Student: How does a binder grip a surface that mixes so much chemistry? This face of the cell division protein BolA, from Francisellaceae, has small and greasy side chains, lysines close to acids, and a loop whose backbone polar groups need partners. The binder is a nanobody, and both chains are numbered sequentially from their first residue.
Target, BolA: MDSTTVADQIKTQILSKVEPQAIIEVIDETHKHVKHKSYTQGKYYFVLNINSQKLSTITKIQSHKQIFKAVEDLMPYIHALSIKIKPE
Starting nanobody: QVQLVESGGGSVQAGGSLRLSCAASGVTFRLNNMGWFRQAPGKQREFVAAIVVIDGNTYYADSVKGRFTITRDNAKNTMYLQMDSLKPEDTAVYYCNANVIYSATEQKKYWGQGTQVTVSS

Tutor: The nanobody must cover the greasy parts while satisfying the charges and the backbone. Its third loop, CDR3, lies along Lys11 and the target's 22-26 stretch, while CDR1 and CDR2 cover Leu15 to Pro20. The structures and the binding outcomes here are all computer estimates, and none has been measured. Each mutant is compared with the template, the best design so far.

Student: Start in CDR1 with Asn32Tyr. The template's Asn32 rests against the target's Leu15. Does a larger aromatic ring do more there?

Tutor: The mutant is predicted to be strongly harmful, so Asn32 stays. Tyr32 still covers Leu15 and even adds a hydrogen bond to the backbone of Ser16. The contacts therefore don't explain the drop; the ring's extra bulk may strain the fit.

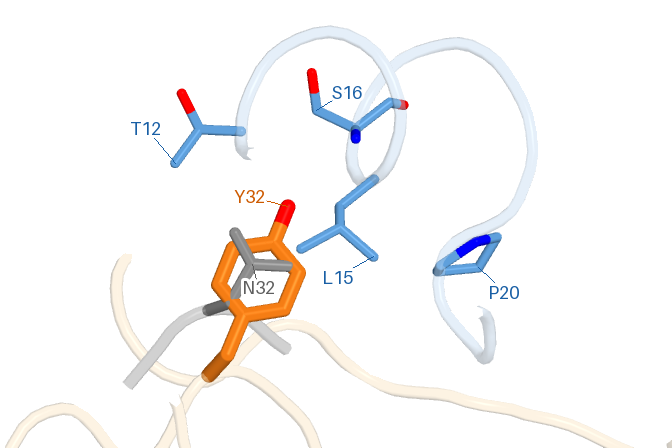
Asn32Tyr near Leu15 and Ser16 of the target, with the old side chain in gray, the new one in orange and target residues in blue. Throughout, dashed lines are the polar contacts of just the one model drawn; only those that persist from model to model count as bonds in the text.

Student: Next is Ala104Asp in CDR3. Ala104 sits against the target's Ala7, and its backbone hydrogen-bonds to Lys11 and to the backbone of Val26. What does an acid do there?

Tutor: It is much less likely to bind, by the model, and the template is unchanged. No reliable placement emerges for Asp104. A likely reason is that a larger, charged group suits this tight spot beside Ala7 poorly.

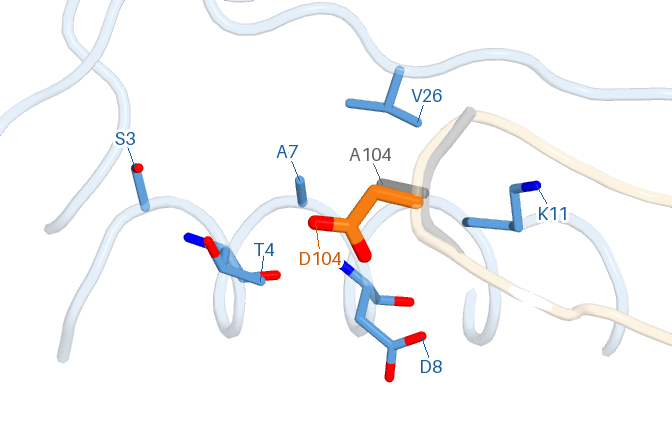
Ala104Asp laid onto the earlier design's pose, near Ala7, Asp8, Lys11 and Val26 of the target.

Student: Gln107Leu also falls in CDR3. The Gln107 side chain hydrogen-bonds to the backbone of the target's Ala22 and Ile24 and lies against Ile23. Could a purely greasy side chain serve?

Tutor: The swap is expected to hurt badly, so Gln107 remains. The model gives no dependable contacts for Leu107. Leucine is similar in size but cannot form hydrogen bonds through its side chain, which probably leaves those backbone groups unsatisfied.

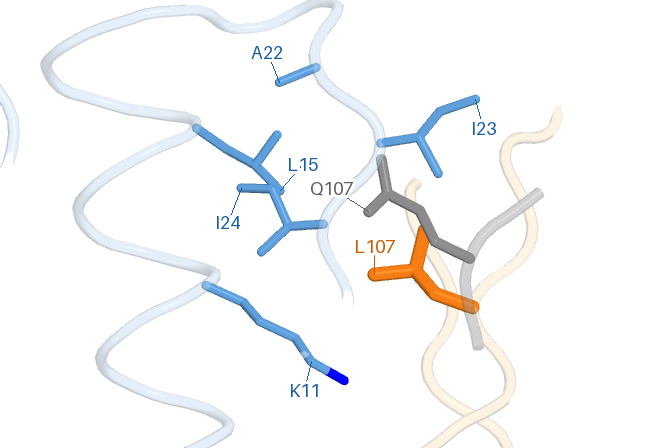
Gln107Leu near Ala22, Ile23 and Ile24 of the target.

Student: Now a triple mutant, Tyr59Asp+Ala104Lys+Thr105Asn. Tyr59, in CDR2, touches Pro20 and hydrogen-bonds to the backbone of Ser16 and Lys17. Ala104 has the contacts already described, and Thr105 rests on the target's Glu25.

Tutor: Binding is predicted to diminish sharply, and none of the three is kept. The model is unsure how this mutant docks, so blame can't be divided among them. One plausible factor is Lys104, which brings a long, positive side chain close to the target's Lys11.

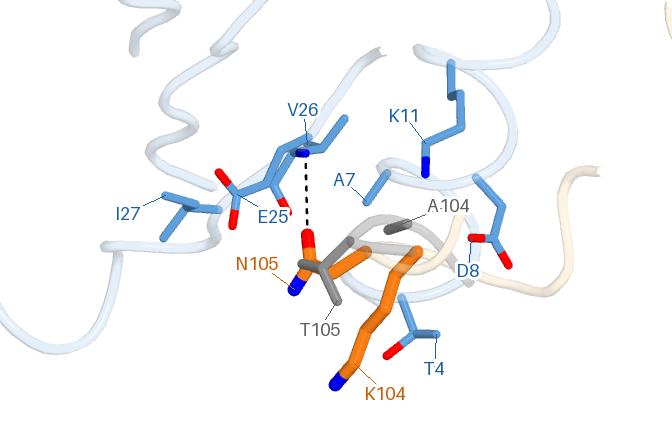
Ala104Lys and Thr105Asn from the triple mutant, near Ala7, Lys11 and Glu25 of the target.

Student: Another triple is Asp55Gly+Tyr59Trp+Lys109Phe. Asp55 hydrogen-bonds to Ser16 and Tyr59 has the contacts just given. Lys109, in CDR3, lies over Gln21 and Ile23 and hydrogen-bonds to the backbone of Gln21. Several polar contacts are at stake.

Tutor: Even so, this mutant is expected to help, and all three mutations enter the template. Gly55 makes no steady contact, Trp59 covers Lys17 and Pro20, and Phe109 still covers Gln21 and Ile23. The backbone of Glu106 also gains a hydrogen bond to Lys11. Broader aromatic cover may outweigh the lost polar contacts, but the three arrive together, so credit is shared.

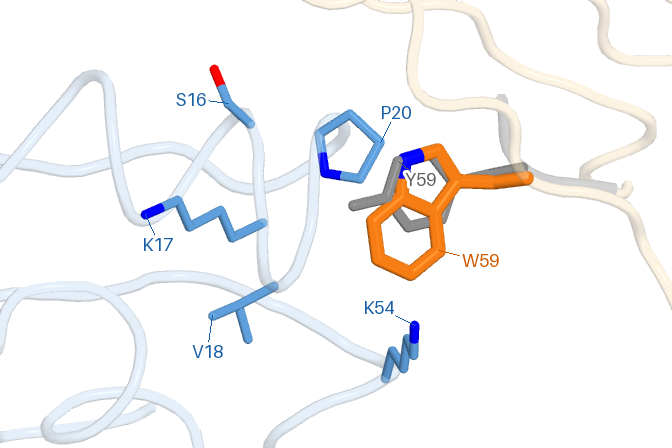
Tyr59Trp from the triple mutant, near Ser16, Lys17 and Pro20 of the target.

Student: On that new template, take Asn32Arg+Ala104Tyr+Thr105Val. The old residues still touch Leu15, the Ala7-Lys11-Val26 patch and Glu25, respectively.

Tutor: The model rates this combination as far more harmful than helpful, and the template stands. It finds no trustworthy arrangement for any of the new side chains. Tyr104 is a large ring where alanine sits snugly, which may be part of the problem, though the mutant can't isolate it.

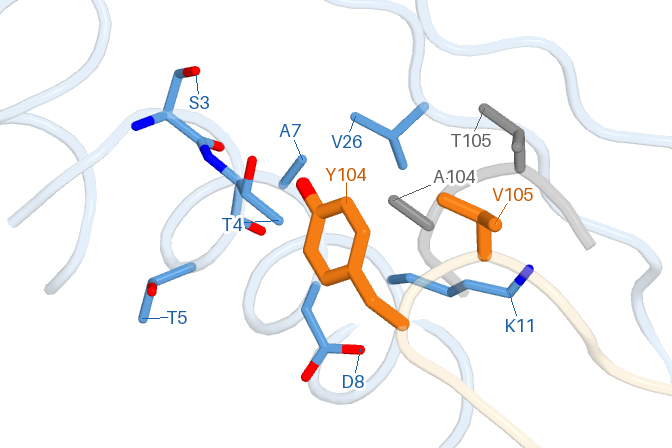
Ala104Tyr and Thr105Val from the triple mutant, laid onto the earlier design's pose, near Ala7, Asp8 and Lys11 of the target.

Student: Arg30Ser is a single mutation in CDR1. Arg30 forms a salt bridge with the target's Asp8. Is that charge needed?

Tutor: Apparently so: losing it is predicted to diminish binding by a wide margin, and Arg30 is retained. Ser30 has no steady contact with the target. It is short and uncharged, so it probably can't replace arginine's reach or its attraction to the acid.

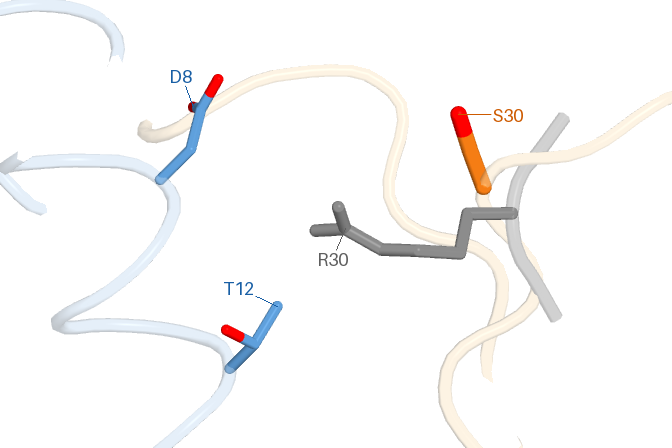
Arg30Ser near Asp8 and Thr12 of the target.

Student: Consider Val52Ile+Asn99Asp+Ser103Arg. Val52, in CDR2, touches Ser16. In CDR3, the Asn99 side chain hydrogen-bonds to the backbone of Pro20, and the backbone of Ser103 bonds to Lys11.

Tutor: The mutant is much less likely to bind, by the model, so all three are dropped. None of the replacements has a dependable predicted position. Arg103 would put positive charge near Lys11, a possible source of repulsion, but the three effects can't be separated.

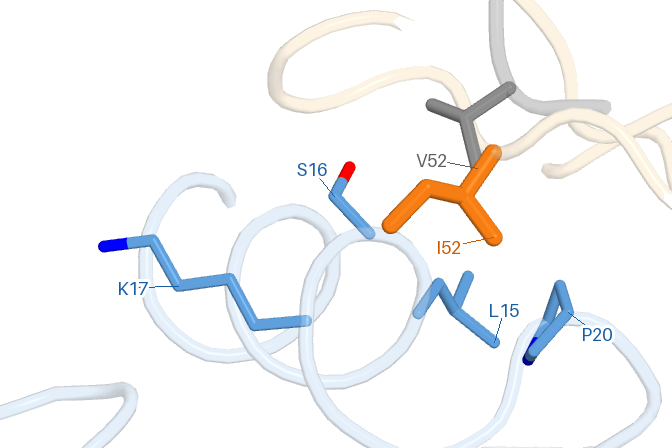
Val52Ile from the triple mutant, laid onto the earlier design's pose, near Ser16, Lys17 and Pro20 of the target.

Student: What about Asn32Ala+Ala50Met+Trp59Tyr? Asn32 touches Leu15, Ala50 only grazes Pro20 and Gln21, and Trp59 covers Lys17 and Pro20.

Tutor: A large loss is expected, and the template carries on unaltered. The modelled docking is too uncertain to supply new contacts. Tyrosine offers less aromatic surface than tryptophan, which may contribute, but this mutant alone can't show how much.

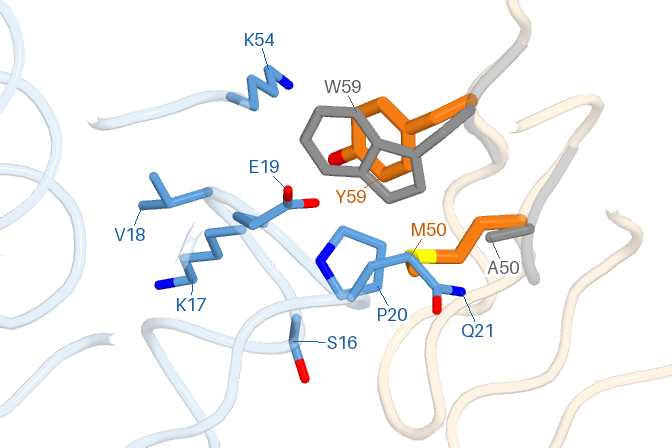
Ala50Met and Trp59Tyr from the triple mutant, laid onto the earlier design's pose, near Lys17, Pro20 and Gln21 of the target.

Student: Then Arg30Asn+Thr105Ser+Phe109Leu. Arg30 pairs with Asp8, Thr105 rests on Glu25, and Phe109 covers Gln21 and Ile23.

Tutor: Together they are predicted to be very harmful, and none is carried forward. Asn30 makes no steady contact, Ser105 has only a slight touch on Lys11, and Leu109 meets Gln21 and Ile23 only weakly. New hydrogen bonds from Asn33 to the backbone of Leu15 and from Asn99 to that of Ala22 don't compensate. Losing the charge at position 30 is a likely contributor, as Arg30Ser also does badly.

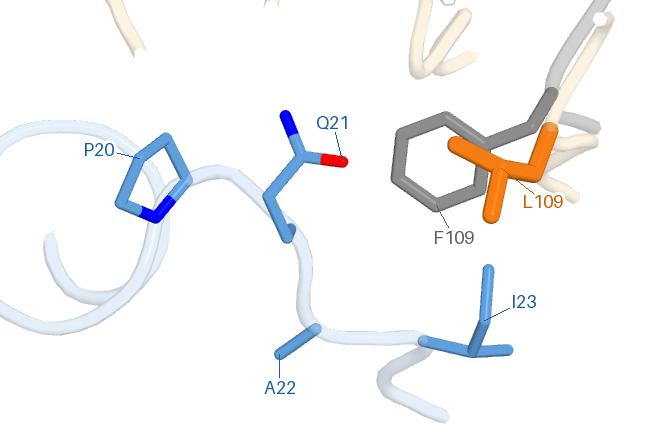
Phe109Leu from the triple mutant, near Gln21 and Ile23 of the target.

Student: Phe109Leu returns in Asn33Gly+Ala104Ser+Phe109Leu. Asn33, in CDR1, touches Pro20 and hydrogen-bonds to its backbone; Ala104 and Phe109 keep their earlier roles.

Tutor: This one is expected to hurt, though less severely than many others, and the template holds. Ser104 reproduces all of alanine's listed contacts. Gly33 has none, and Leu109 again has only a weak hold. The loss may come from Gly33, which has no side chain to bond with, from the weaker cover at 109, or from both.

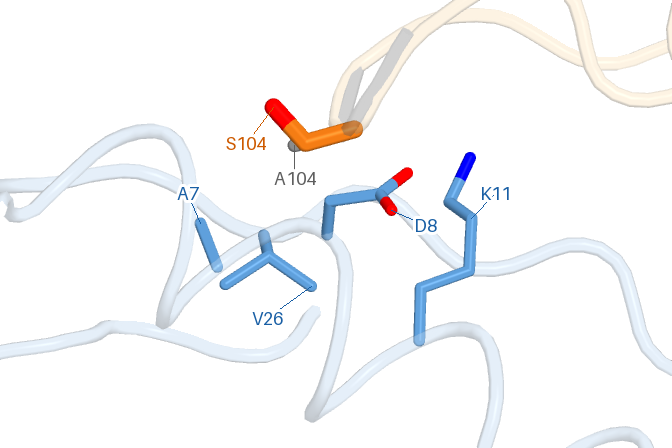
Ala104Ser from the triple mutant, near Ala7, Lys11 and Val26 of the target.

Student: Asn99Ala stands alone, so it tests that side chain's hydrogen bond to the Pro20 backbone directly.

Tutor: Removing it is predicted to cost a great deal, and Asn99 stays. The model no longer settles on a reliable pose. Alanine's side chain can't form a hydrogen bond, so the Pro20 backbone probably loses a partner.

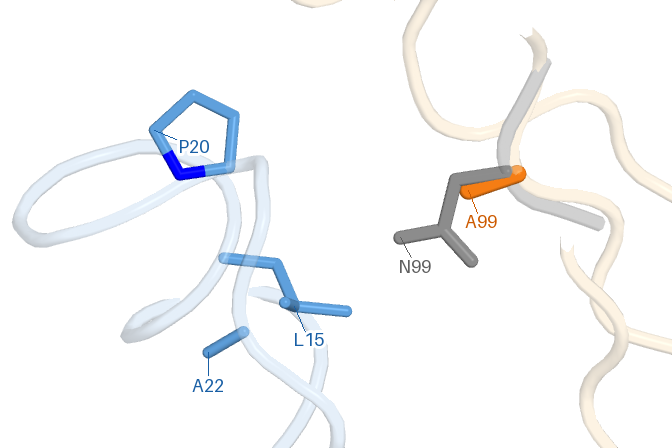
Asn99Ala laid onto the earlier design's pose, near Pro20 and Ala22 of the target.

Student: Ala104Ile is also alone. Might a greasy side chain suit the spot beside Ala7 better than charged or polar ones?

Tutor: No, binding is again expected to fall steeply, and Ala104 is kept. Ile104 touches Ala7 and Asp8 and keeps the backbone pairing with Val26, but the backbone bonds to Lys11 from both 104 and 106 disappear. The bulkier side chain probably shifts the loop.

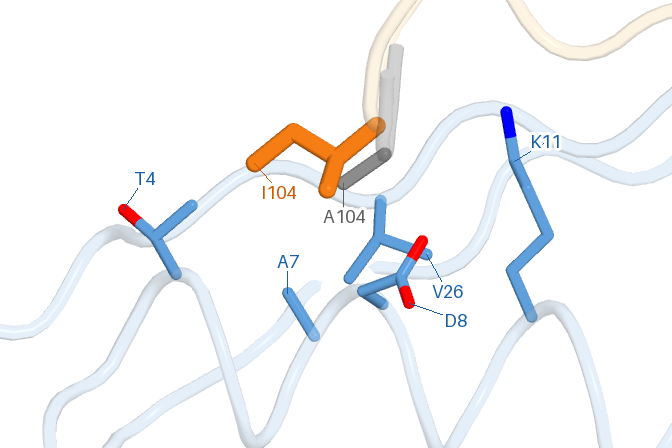
Ala104Ile near Ala7, Asp8, Lys11 and Val26 of the target.

Student: Trp59Tyr by itself can settle an earlier question. It takes away the tryptophan over Lys17 and Pro20 and leaves the rest of the template intact.

Tutor: The reversal is far less likely to bind, by the model, so Trp59 remains. No firm placement is found for Tyr59. In this template, then, tryptophan itself matters, perhaps because its larger ring system covers more of the surface.

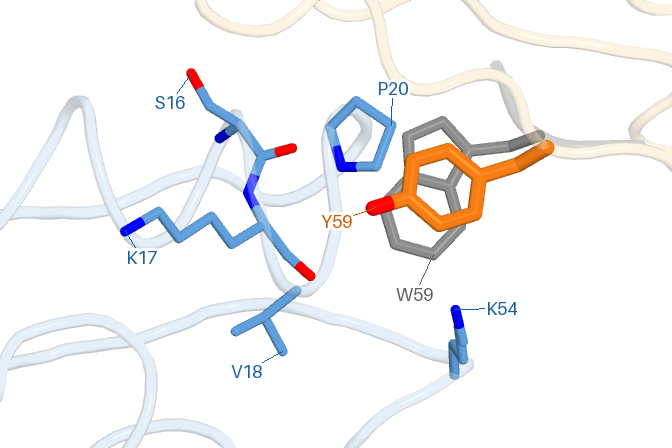
Trp59Tyr laid onto the earlier design's pose, near Lys17 and Pro20 of the target.

Student: With Thr105Arg, a positive side chain replaces the threonine resting on Glu25. Opposite charges should attract.

Tutor: The model does draw a salt bridge with Glu25, plus contact with Ile27, yet the mutation is predicted to be merely harmless, with binding about the same. It isn't adopted. The cost of holding a long, flexible side chain in place may cancel the gain.

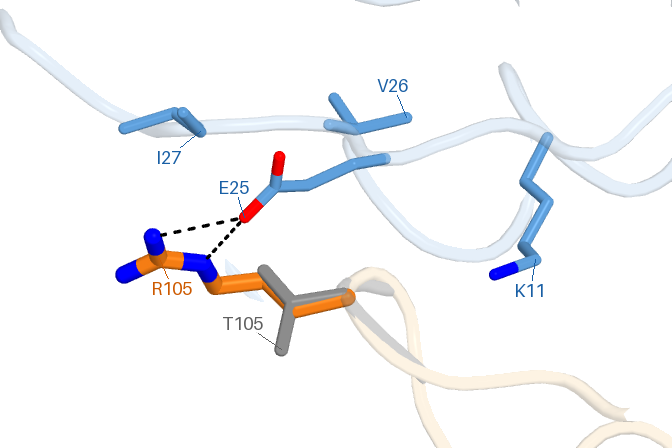
Thr105Arg near Glu25 and Ile27 of the target.

Student: Asn33Ser trims the side chain that touches Pro20 and hydrogen-bonds to its backbone. Is serine enough?

Tutor: It is predicted to boost binding, and Ser33 joins the template. Serine keeps the hydrogen bond while giving up its own contact with the Pro20 side chain, which Val52 now touches. A smaller polar group may simply fit better here.

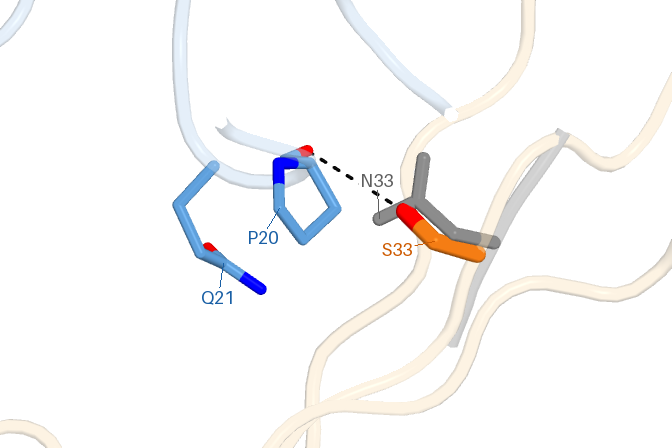
Asn33Ser near Pro20 and Gln21 of the target.

Student: So which design is the overall best?

Tutor: It is this template, which carries Asn33Ser, Asp55Gly, Tyr59Trp and Lys109Phe and is predicted to bind better than the starting nanobody.
Final nanobody: QVQLVESGGGSVQAGGSLRLSCAASGVTFRLNSMGWFRQAPGKQREFVAAIVVIGGNTWYADSVKGRFTITRDNAKNTMYLQMDSLKPEDTAVYYCNANVIYSATEQKFYWGQGTQVTVSS

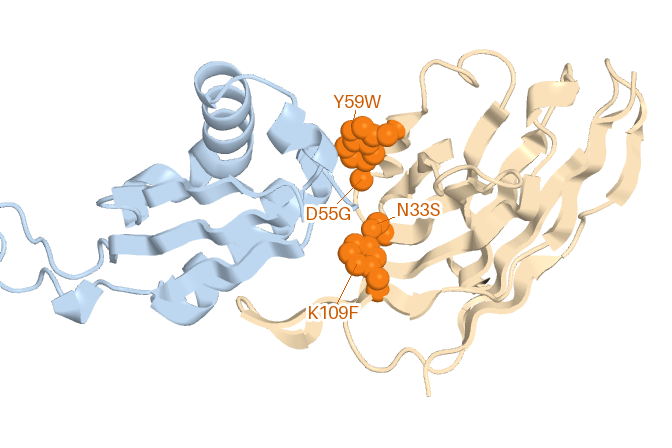
The whole final complex, with BolA in pale blue, the nanobody in pale orange and the side chains that differ from the start as orange spheres.

Student: What does this target want from a binder, then?

Tutor: The predictions favor side chains that hydrogen-bond to the exposed backbone from Pro20 to Ile24: Asn99, Gln107 and a compact Ser33. They favor a broad aromatic at 59, over Lys17 and Pro20. Phe109 looks useful over Gln21 and Ile23, but leucine there is tried only alongside other mutations. Position 104 wants to stay small beside Ala7: Asp and Ile fail alone, Lys and Tyr fail in combinations, and Ser keeps the contacts in a mutant that still does worse.

Arg30 is worth keeping near Asp8, although the final model shows it bonding to Thr12 instead, so the salt bridge may not be the whole story. Asn32 is best left alone over Leu15; Tyr hurts by itself, for reasons the contacts don't reveal, while Arg and Ala are tested only in groups. Position 105 is more forgiving, since arginine matches threonine. What to avoid is bulk at 104, the loss of side-chain hydrogen bonds at 99 and 107, and the assumption that any added contact must improve binding.